The target is an Rrf2 family transcriptional regulator from the Patescibacteria group.

Target sequence: MKEILKISSKTHHAVMMVSFLAGYKAKSATPTTLISKYLKLSQRYLEQVAKQLKKAGIIESYRGSAGGYRLKKKNVSMLDIIEAIEGPIKILHCVGGACNIRHKCPSKDIWPKMQKEITKSLSKIKIV

Starting nanobody, numbered sequentially along the chain: QVQLVQSGGGLVQAGGSLRLSCAASVRNAEIYVMGWYRQAPGKQRELVADIFENGITNYADSGKGRFTISRDNAKNTVYLQMNRLKPEDTAVYYCHALVYGKEVIDAWGQGTQVTVSS

A model of the two together, with the target as the first chain:
């Protein structure tokens, strides 16, 4: 069975990480060791995921012997996390980009509409 | 340090209800997650339910719809209401807390037997 709409493992784990951070609202950072223990993911892997979430402004890091992360963005959607990990959603390379037959493509109007609706739906799914 | 003191449990007929309680005492640390695990004879300890400080809950499939976890943050106490109990729910139930002070600690209660007779 082929999975035509599958999020990556990294995106899945990013959603898990953001959800965990949302479950605790103390002002102190949540240590990486705590997140690793609860989610059963290695600290090294979590740091890779966190790097992308930080770049996107979703979380922020804290220094110290324990280290840790905290939510930075107050409202986090599924779209926010997907774009942080995968980059901007682009269902086909020709949506907003180059296409070999640009003006001749019989389906040129369909794909931007589909991309818009997918993006809209994902932005409505709140993780936080 | 963290101490978890459980109460509740016992023998009940199938279809009955029980409420488990677990009070945590914590010094110089924060409780991130509290919950309940269970272990039936010959089986591995498994999650039943957990609850975050902000009220977000997770339930194992086996008890979903029948069990309700709740938390009183002022008392650092977690409750597990178990309804429509089945013989398959027979196990030792353990309170759990995920705690951070100087280090991450899995804290466990003493365990309480729940026995569901047919």

Every structure and binding outcome we discuss comes from a computational prediction, and none has been measured.

## Round 1: D106Q

We begin in the nanobody's CDR3 with D106Q. The aspartate lies against the target's K37 and forms a salt bridge with it. Glutamine is a little longer and still polar, but uncharged.

The mutation is predicted to be deleterious, so the starting design remains our baseline, the best design so far. The model cannot place this variant on the target with confidence. The likely reason is the charge: an amide can accept a hydrogen bond from lysine, but it cannot form a salt bridge.

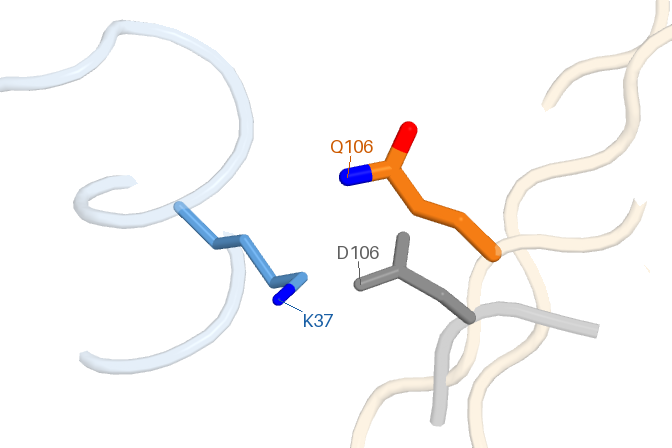
The D106Q site beside target K37, with the old side chain in gray, the new one in orange and target residues in blue. Each close-up shows one of several predicted models, with close polar atoms joined by dashes; the text follows the consensus of the predictions, so the two can differ.

## Round 2: L98V

Also in CDR3, L98V shortens a leucine that nestles among L34, K37 and Y38 on a target helix.

Here the prediction is deleterious, and we keep the leucine. No reliable binding arrangement emerges for the variant. Valine is hydrophobic too, but it branches closer to the backbone and may fall short of the surface that leucine covers.

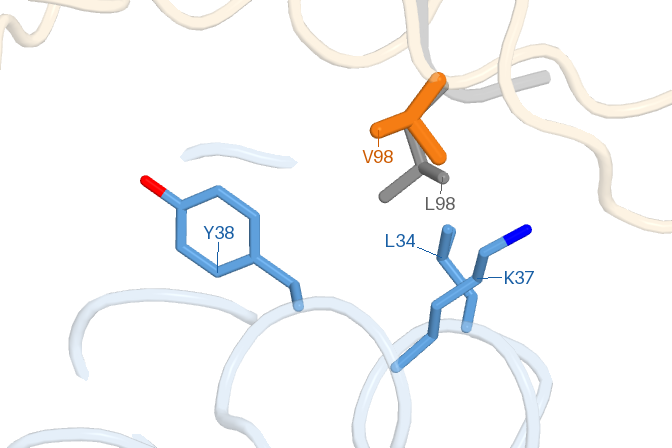
L98V with target residues L34, K37 and Y38.

## Round 3: E53L

Now to CDR2, where E53 rests against Y24 in a target loop. E53L trades its charged side chain for a purely aliphatic one.

This change is predicted to be deleterious, and the baseline stands. The variant's position on the target is uncertain, so we have no new contacts to read. Perhaps leucine's forked, nonpolar tip fits this loop poorly. Lying next to an aromatic ring does not make a position hospitable to every hydrophobic residue.

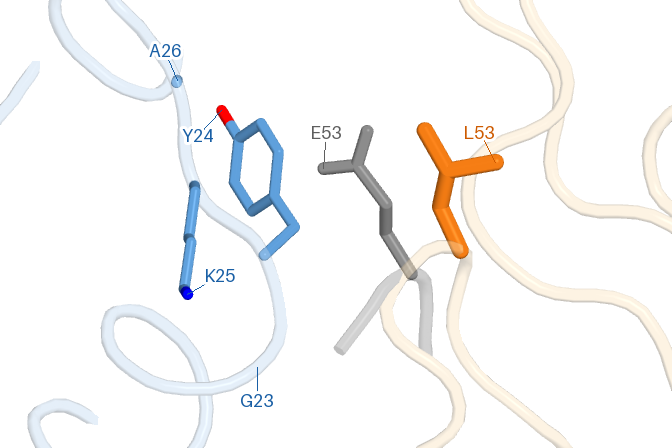
E53L alongside target G23, Y24, K25 and A26.

## Round 4: Y100F

The CDR3 tyrosine Y100 leans on the target's P31. Y100F keeps the ring and removes the hydroxyl.

The predicted effect is neutral, and we stay with tyrosine. Phenylalanine meets P31 just as well, while elsewhere the nanobody's D50 loses its close packing against target Y38. Aromatic rings sit comfortably on proline, and the ring seems to be what this contact uses.

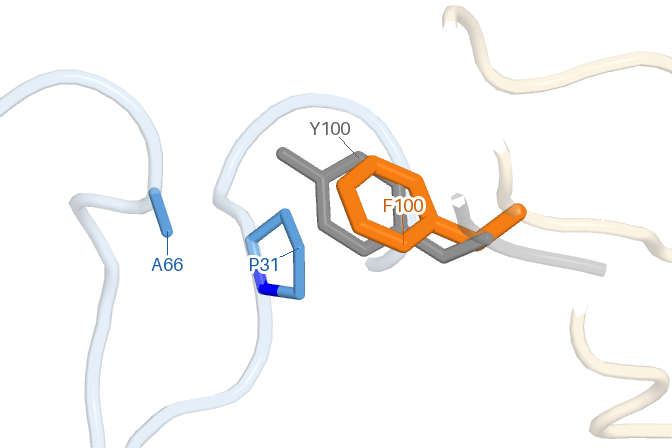
Y100F shown with target P31 and A66.

## Round 5: F52I

Back in CDR2, F52 touches the target's F20, G23 and Y38. F52I replaces its flat ring with a smaller, branched hydrocarbon.

Isoleucine is predicted to be deleterious, so F52 stays. The model offers no trustworthy complex. One possible reason is shape: isoleucine branches at its first side-chain carbon, which puts bulk near the nanobody's backbone and may keep it from settling against the target helix.

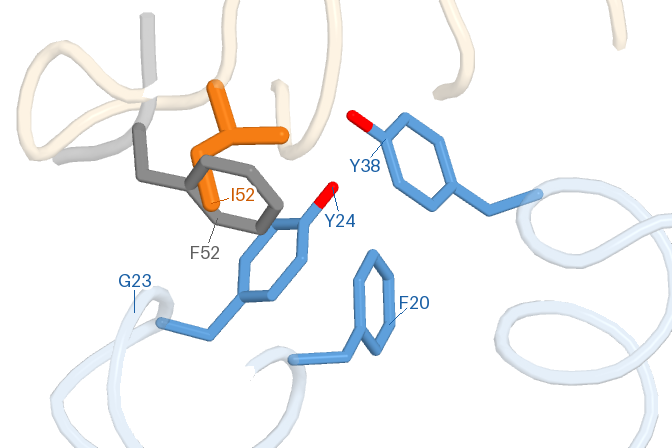
F52I among target residues F20, G23, Y24 and Y38.

## Round 6: Y32L

In CDR1, Y32 makes contact with the target's Y24 and L34. Y32L takes away both its ring and its hydroxyl.

We get a deleterious prediction, and the baseline is unchanged. This variant is not docked with any certainty. Leucine probably lacks the reach to span those target residues, and it has no polar tip to offer the nearby loop.

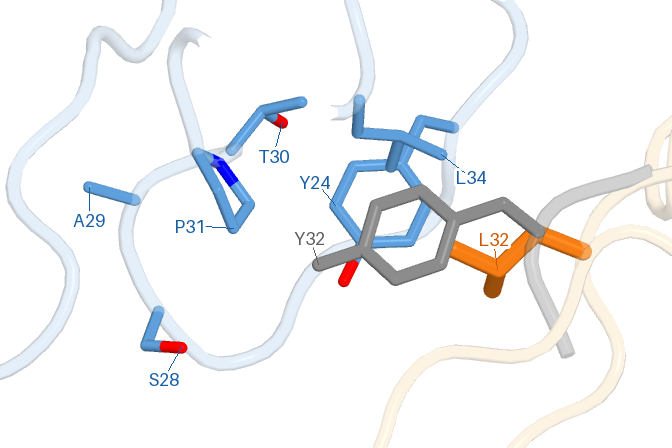
Y32L with target Y24, L34 and the stretch from S28 to P31.

## Round 7: V104F

V104, in CDR3, sits against T33, L34 and K37 of the target. V104F puts a much larger hydrophobic group there.

The larger residue is predicted to be deleterious and is set aside. Again there is no dependable model of the complex. Since valine already reaches the target helix, a phenyl ring may simply have too little room.

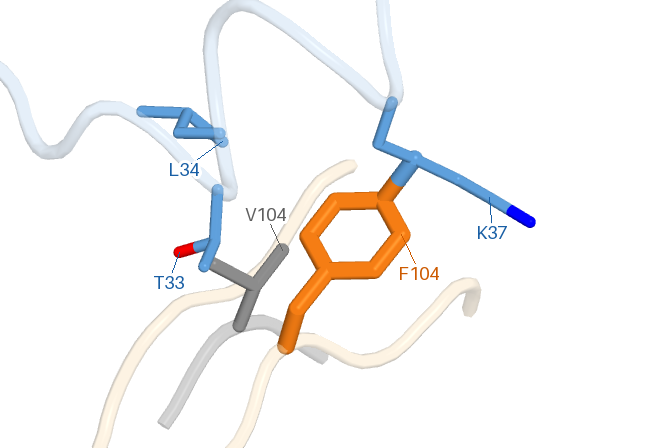
V104F next to target T33, L34 and K37.

## Round 8: I56Q

I56 in CDR2 only grazes the target's G23. I56Q exchanges it for a longer, flexible side chain with an amide at the end.

This mutation is predicted to be beneficial, and it enters the baseline. Q56 hydrogen bonds to the backbone of target S19, and the nanobody's E53 gains a hydrogen bond to the backbone of target K25. The gain plausibly comes from turning a nearly idle hydrophobic residue into one that can reach a polar partner.

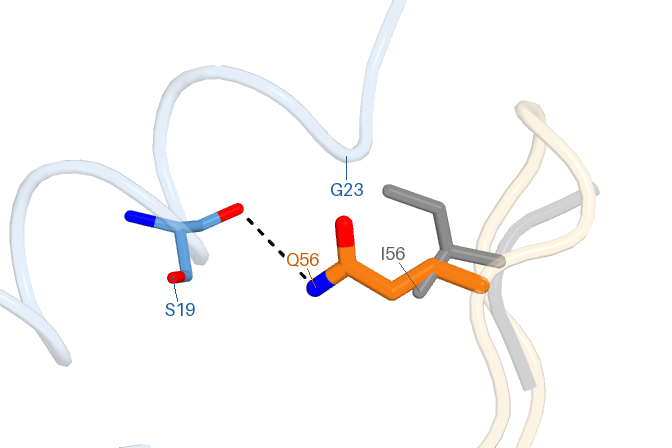
I56Q with target S19 and G23.

## Round 9: E53Y

In the new baseline, E53 lies against target Y24 and hydrogen bonds to the backbone of K25, while its own backbone bonds to that of target G23. E53Y puts a tyrosine in its place.

The prediction is beneficial, and Y53 is carried forward with Q56. The backbone bond to G23 survives. The bond to K25 goes, but the tyrosine now lies against both Y24 and K25, and the nanobody's E30 gains a salt bridge with K25.

Why might tyrosine suit a position where leucine did not? A broad ring with a polar tip can cover an aromatic neighbor and a lysine's hydrocarbon stem while staying compatible with water. Removing the glutamate may also leave K25 freer to pair with E30. Bear in mind, though, that leucine was tried before Q56 was present.

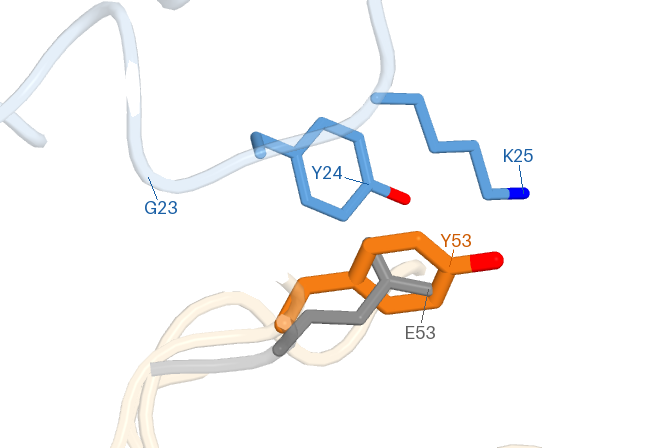
E53Y beside target G23, Y24 and K25.

## Round 10: Y32F

The nanobody's Y32 now touches target Y24, T30 and L34, and hydrogen bonds to the backbone of A29. Y32F removes only its hydroxyl.

That small change is predicted to be deleterious, so we retain Y32. Phenylalanine keeps Y24 and L34 and touches P31 in place of T30, but the bond to A29 is gone. Over in CDR2, Q56 also loses its bond to target S19. The hydroxyl may help hold the ring in place, which would fit the leucine result too. Notice that the same substitution was neutral at nanobody position 100, where the tyrosine made no hydrogen bond to the target.

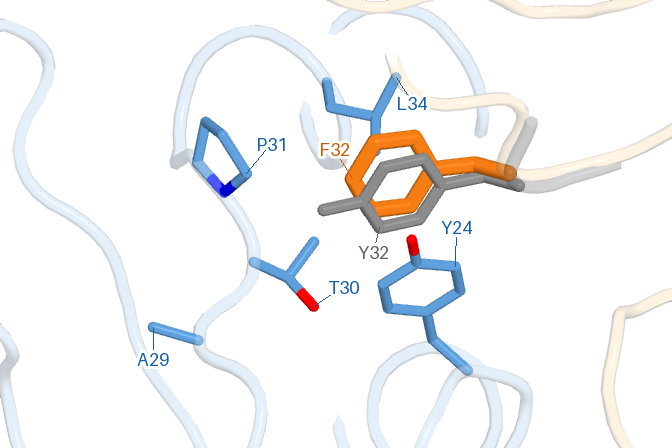
Y32F with target Y24, A29, T30, P31 and L34.

## Round 11: N54W

N54 in CDR2 sits against target G23, pairs with it backbone to backbone, and hydrogen bonds to the backbone of A22. N54W introduces the largest side chain available.

The result is predicted to be strongly deleterious, and the asparagine stays. The model finds no convincing way to seat the variant. Glycine lets a binder come very close to the target's main chain, and a small amide suits that approach. Tryptophan probably crowds the spot and disrupts the hydrogen bonding.

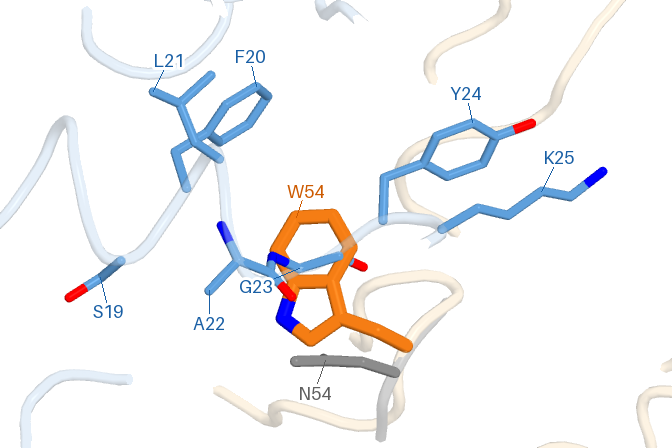
N54W overlaid on the baseline's pose, with target residues S19 through K25.

## Round 12: V104A

We return to the nanobody's V104, still against target T33, L34 and K37. V104A trims it to a methyl group.

Alanine is predicted to be beneficial and joins the baseline. It keeps T33 and L34 and gives up K37, so the contacts alone do not explain the gain. Taken with the phenylalanine result, it suggests a tight space where less bulk lets CDR3 settle more comfortably.

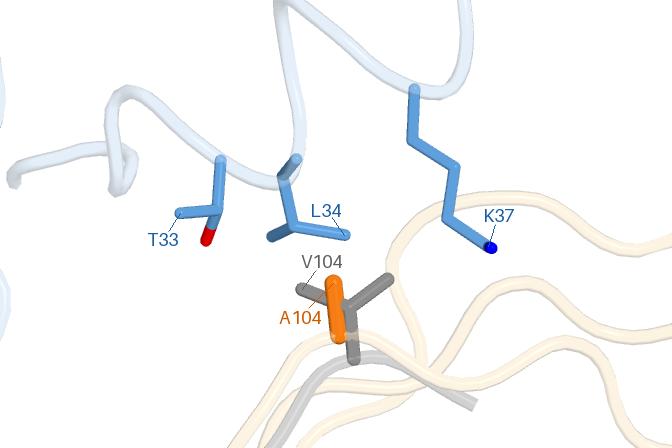
V104A against target T33, L34 and K37.

## Round 13: I105F

Next door in CDR3, I105 just brushes the target's K37. I105F makes it aromatic.

This one comes out neutral in the prediction, and the baseline keeps isoleucine. Phenylalanine likewise makes only glancing contact with K37. The side chain appears too peripheral for the extra surface to be useful.

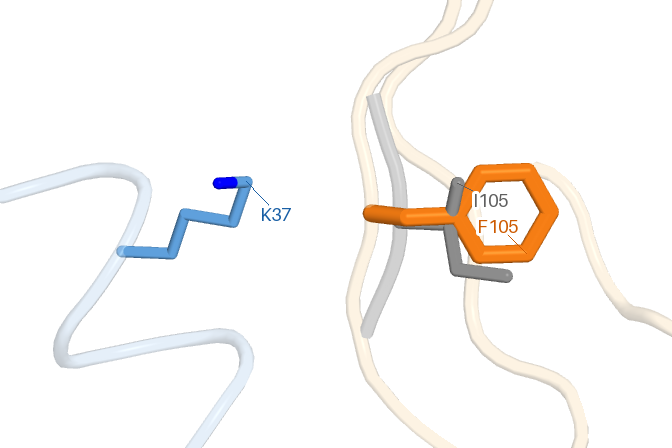
I105F near target K37.

## Round 14: D106Q

D106Q comes up again, now on a baseline carrying Q56, Y53 and A104. The aspartate still rests against target K37 and forms a salt bridge with it.

This time the mutation is predicted to be strongly deleterious, and D106 remains. As before, the complex cannot be modelled with confidence. The improvements elsewhere evidently do not make up for the change, which strengthens the case for a negative charge opposite K37.

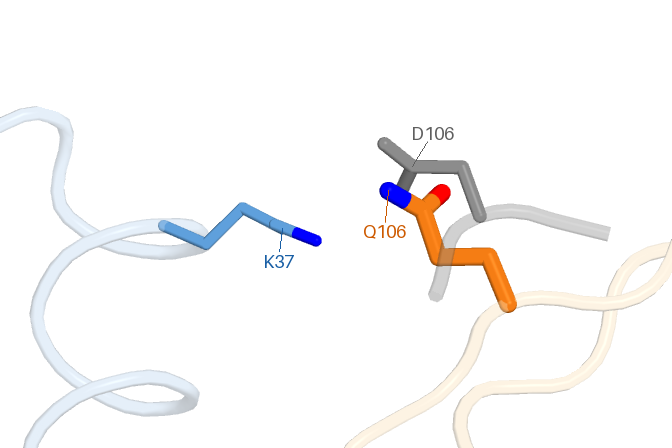
D106Q and target K37.

## Round 15: L98W

The nanobody's L98 still sits among target L34, K37 and Y38. L98W swaps it for a bulky indole.

A strongly deleterious effect is predicted, so leucine is kept. Tryptophan touches the same target residues, but the nanobody's D106 no longer lies snugly against K37, and its E30 loses the salt bridge with K25. The ring may be accommodated only by disturbing the surrounding fit. Keeping the same neighbors does not guarantee an equally good interface.

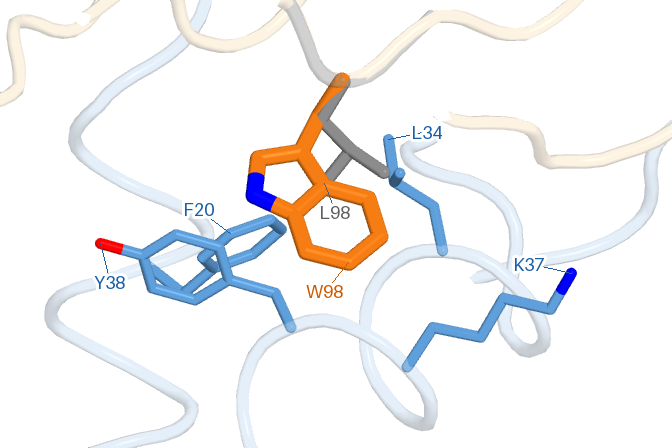
L98W with target F20, L34, K37 and Y38.

## Round 16: L98E

At the same position, L98E places a negative charge where leucine meets target L34, K37 and Y38.

Glutamate is also predicted to be strongly deleterious, and the baseline holds. It makes only slight contact with K37, and the whole nanobody shifts. Its N28 now touches target S65, its E30 touches P31 and its Y32 moves from T30 to Y38. Meanwhile, target Y38 loses its contact with the nanobody's V33 and its hydrogen bond with D50.

A nearby lysine may look like a partner for an acid, but this site seems to need hydrophobic packing, and burying a carboxylate is costly. With valine and tryptophan also faring worse, both size and chemistry appear to matter.

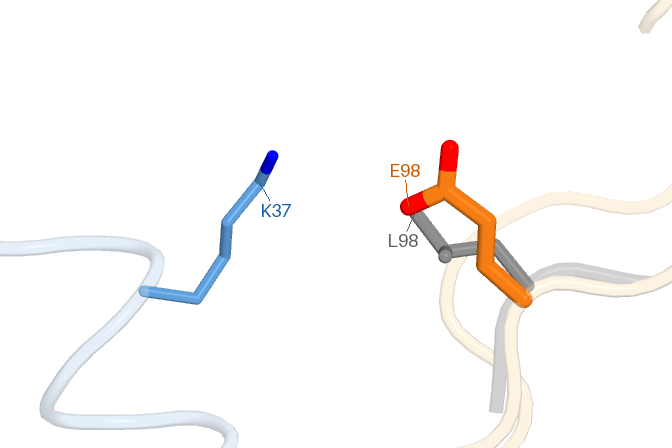
L98E and target K37, with the baseline nanobody overlaid on the variant's pose.

## Round 17: F52L

In CDR2, F52 still contacts target F20, G23 and Y38. F52L replaces the ring with leucine.

The mutation is predicted to be beneficial, and we adopt it. L52 keeps F20 and G23 but lets go of Y38, and the nanobody's V33 gains contact with target F20. A smaller residue may let the surfaces close together. Unlike isoleucine, leucine branches farther from the backbone, as phenylalanine does, which could explain their different outcomes, although the baselines also differ.

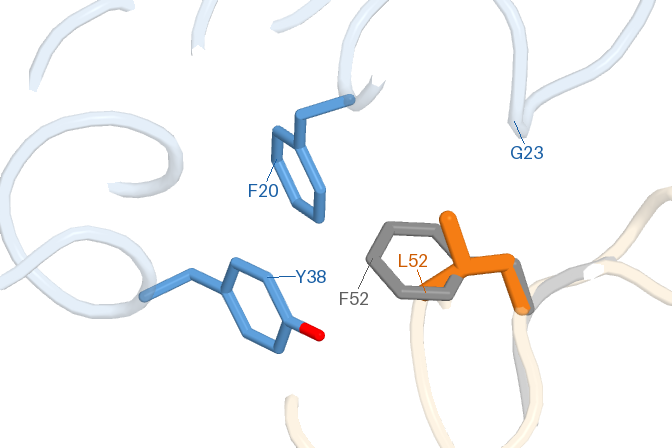
F52L with target F20, G23 and Y38.

## What this target wants

The best design carries F52L, E53Y, I56Q and V104A. Its interface is modelled with confidence, and it is predicted to be a large improvement on the start.

Final nanobody: QVQLVQSGGGLVQAGGSLRLSCAASVRNAEIYVMGWYRQAPGKQRELVADILYNGQTNYADSGKGRFTISRDNAKNTVYLQMNRLKPEDTAVYYCHALVYGKEAIDAWGQGTQVTVSS

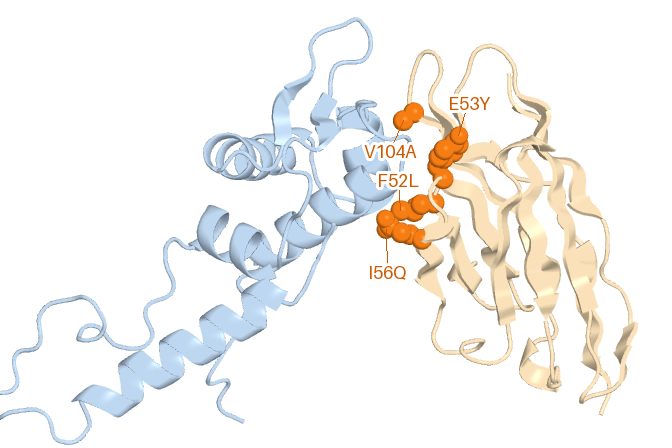
The final complex, with the target in pale blue, the nanobody in pale orange and the side chains that differ from the start as orange spheres.

Along the target helix bearing L34, K37 and Y38, the predictions favor a close fit from CDR3: leucine at 98, a small residue at 104 and an acid at 106 to pair with K37. Target Y38 also touches the nanobody's V33 and hydrogen bonds with its D50 and N58, though those positions were not varied.

From target S19 to K25, the predictions favor a CDR2 with leucine at 52 against F20, a compact asparagine at 54 and glutamine at 56 to bond with exposed backbone, and tyrosine at 53 across Y24 and K25. In CDR1, E30 pairs with target K25, and position 32 does best as tyrosine, although its bond to target A29 is absent from the final model. Nanobody positions 100 and 105 both tolerate phenylalanine without gaining from it.

What the predictions disfavor is large rings at nanobody positions 54, 98 and 104, valine or glutamate at 98, isoleucine at 52, leucine at 53, and losing either the hydroxyl at 32 or the charge at 106. Overall, they favor side chains sized to the space available, with polar groups placed where the target offers a partner.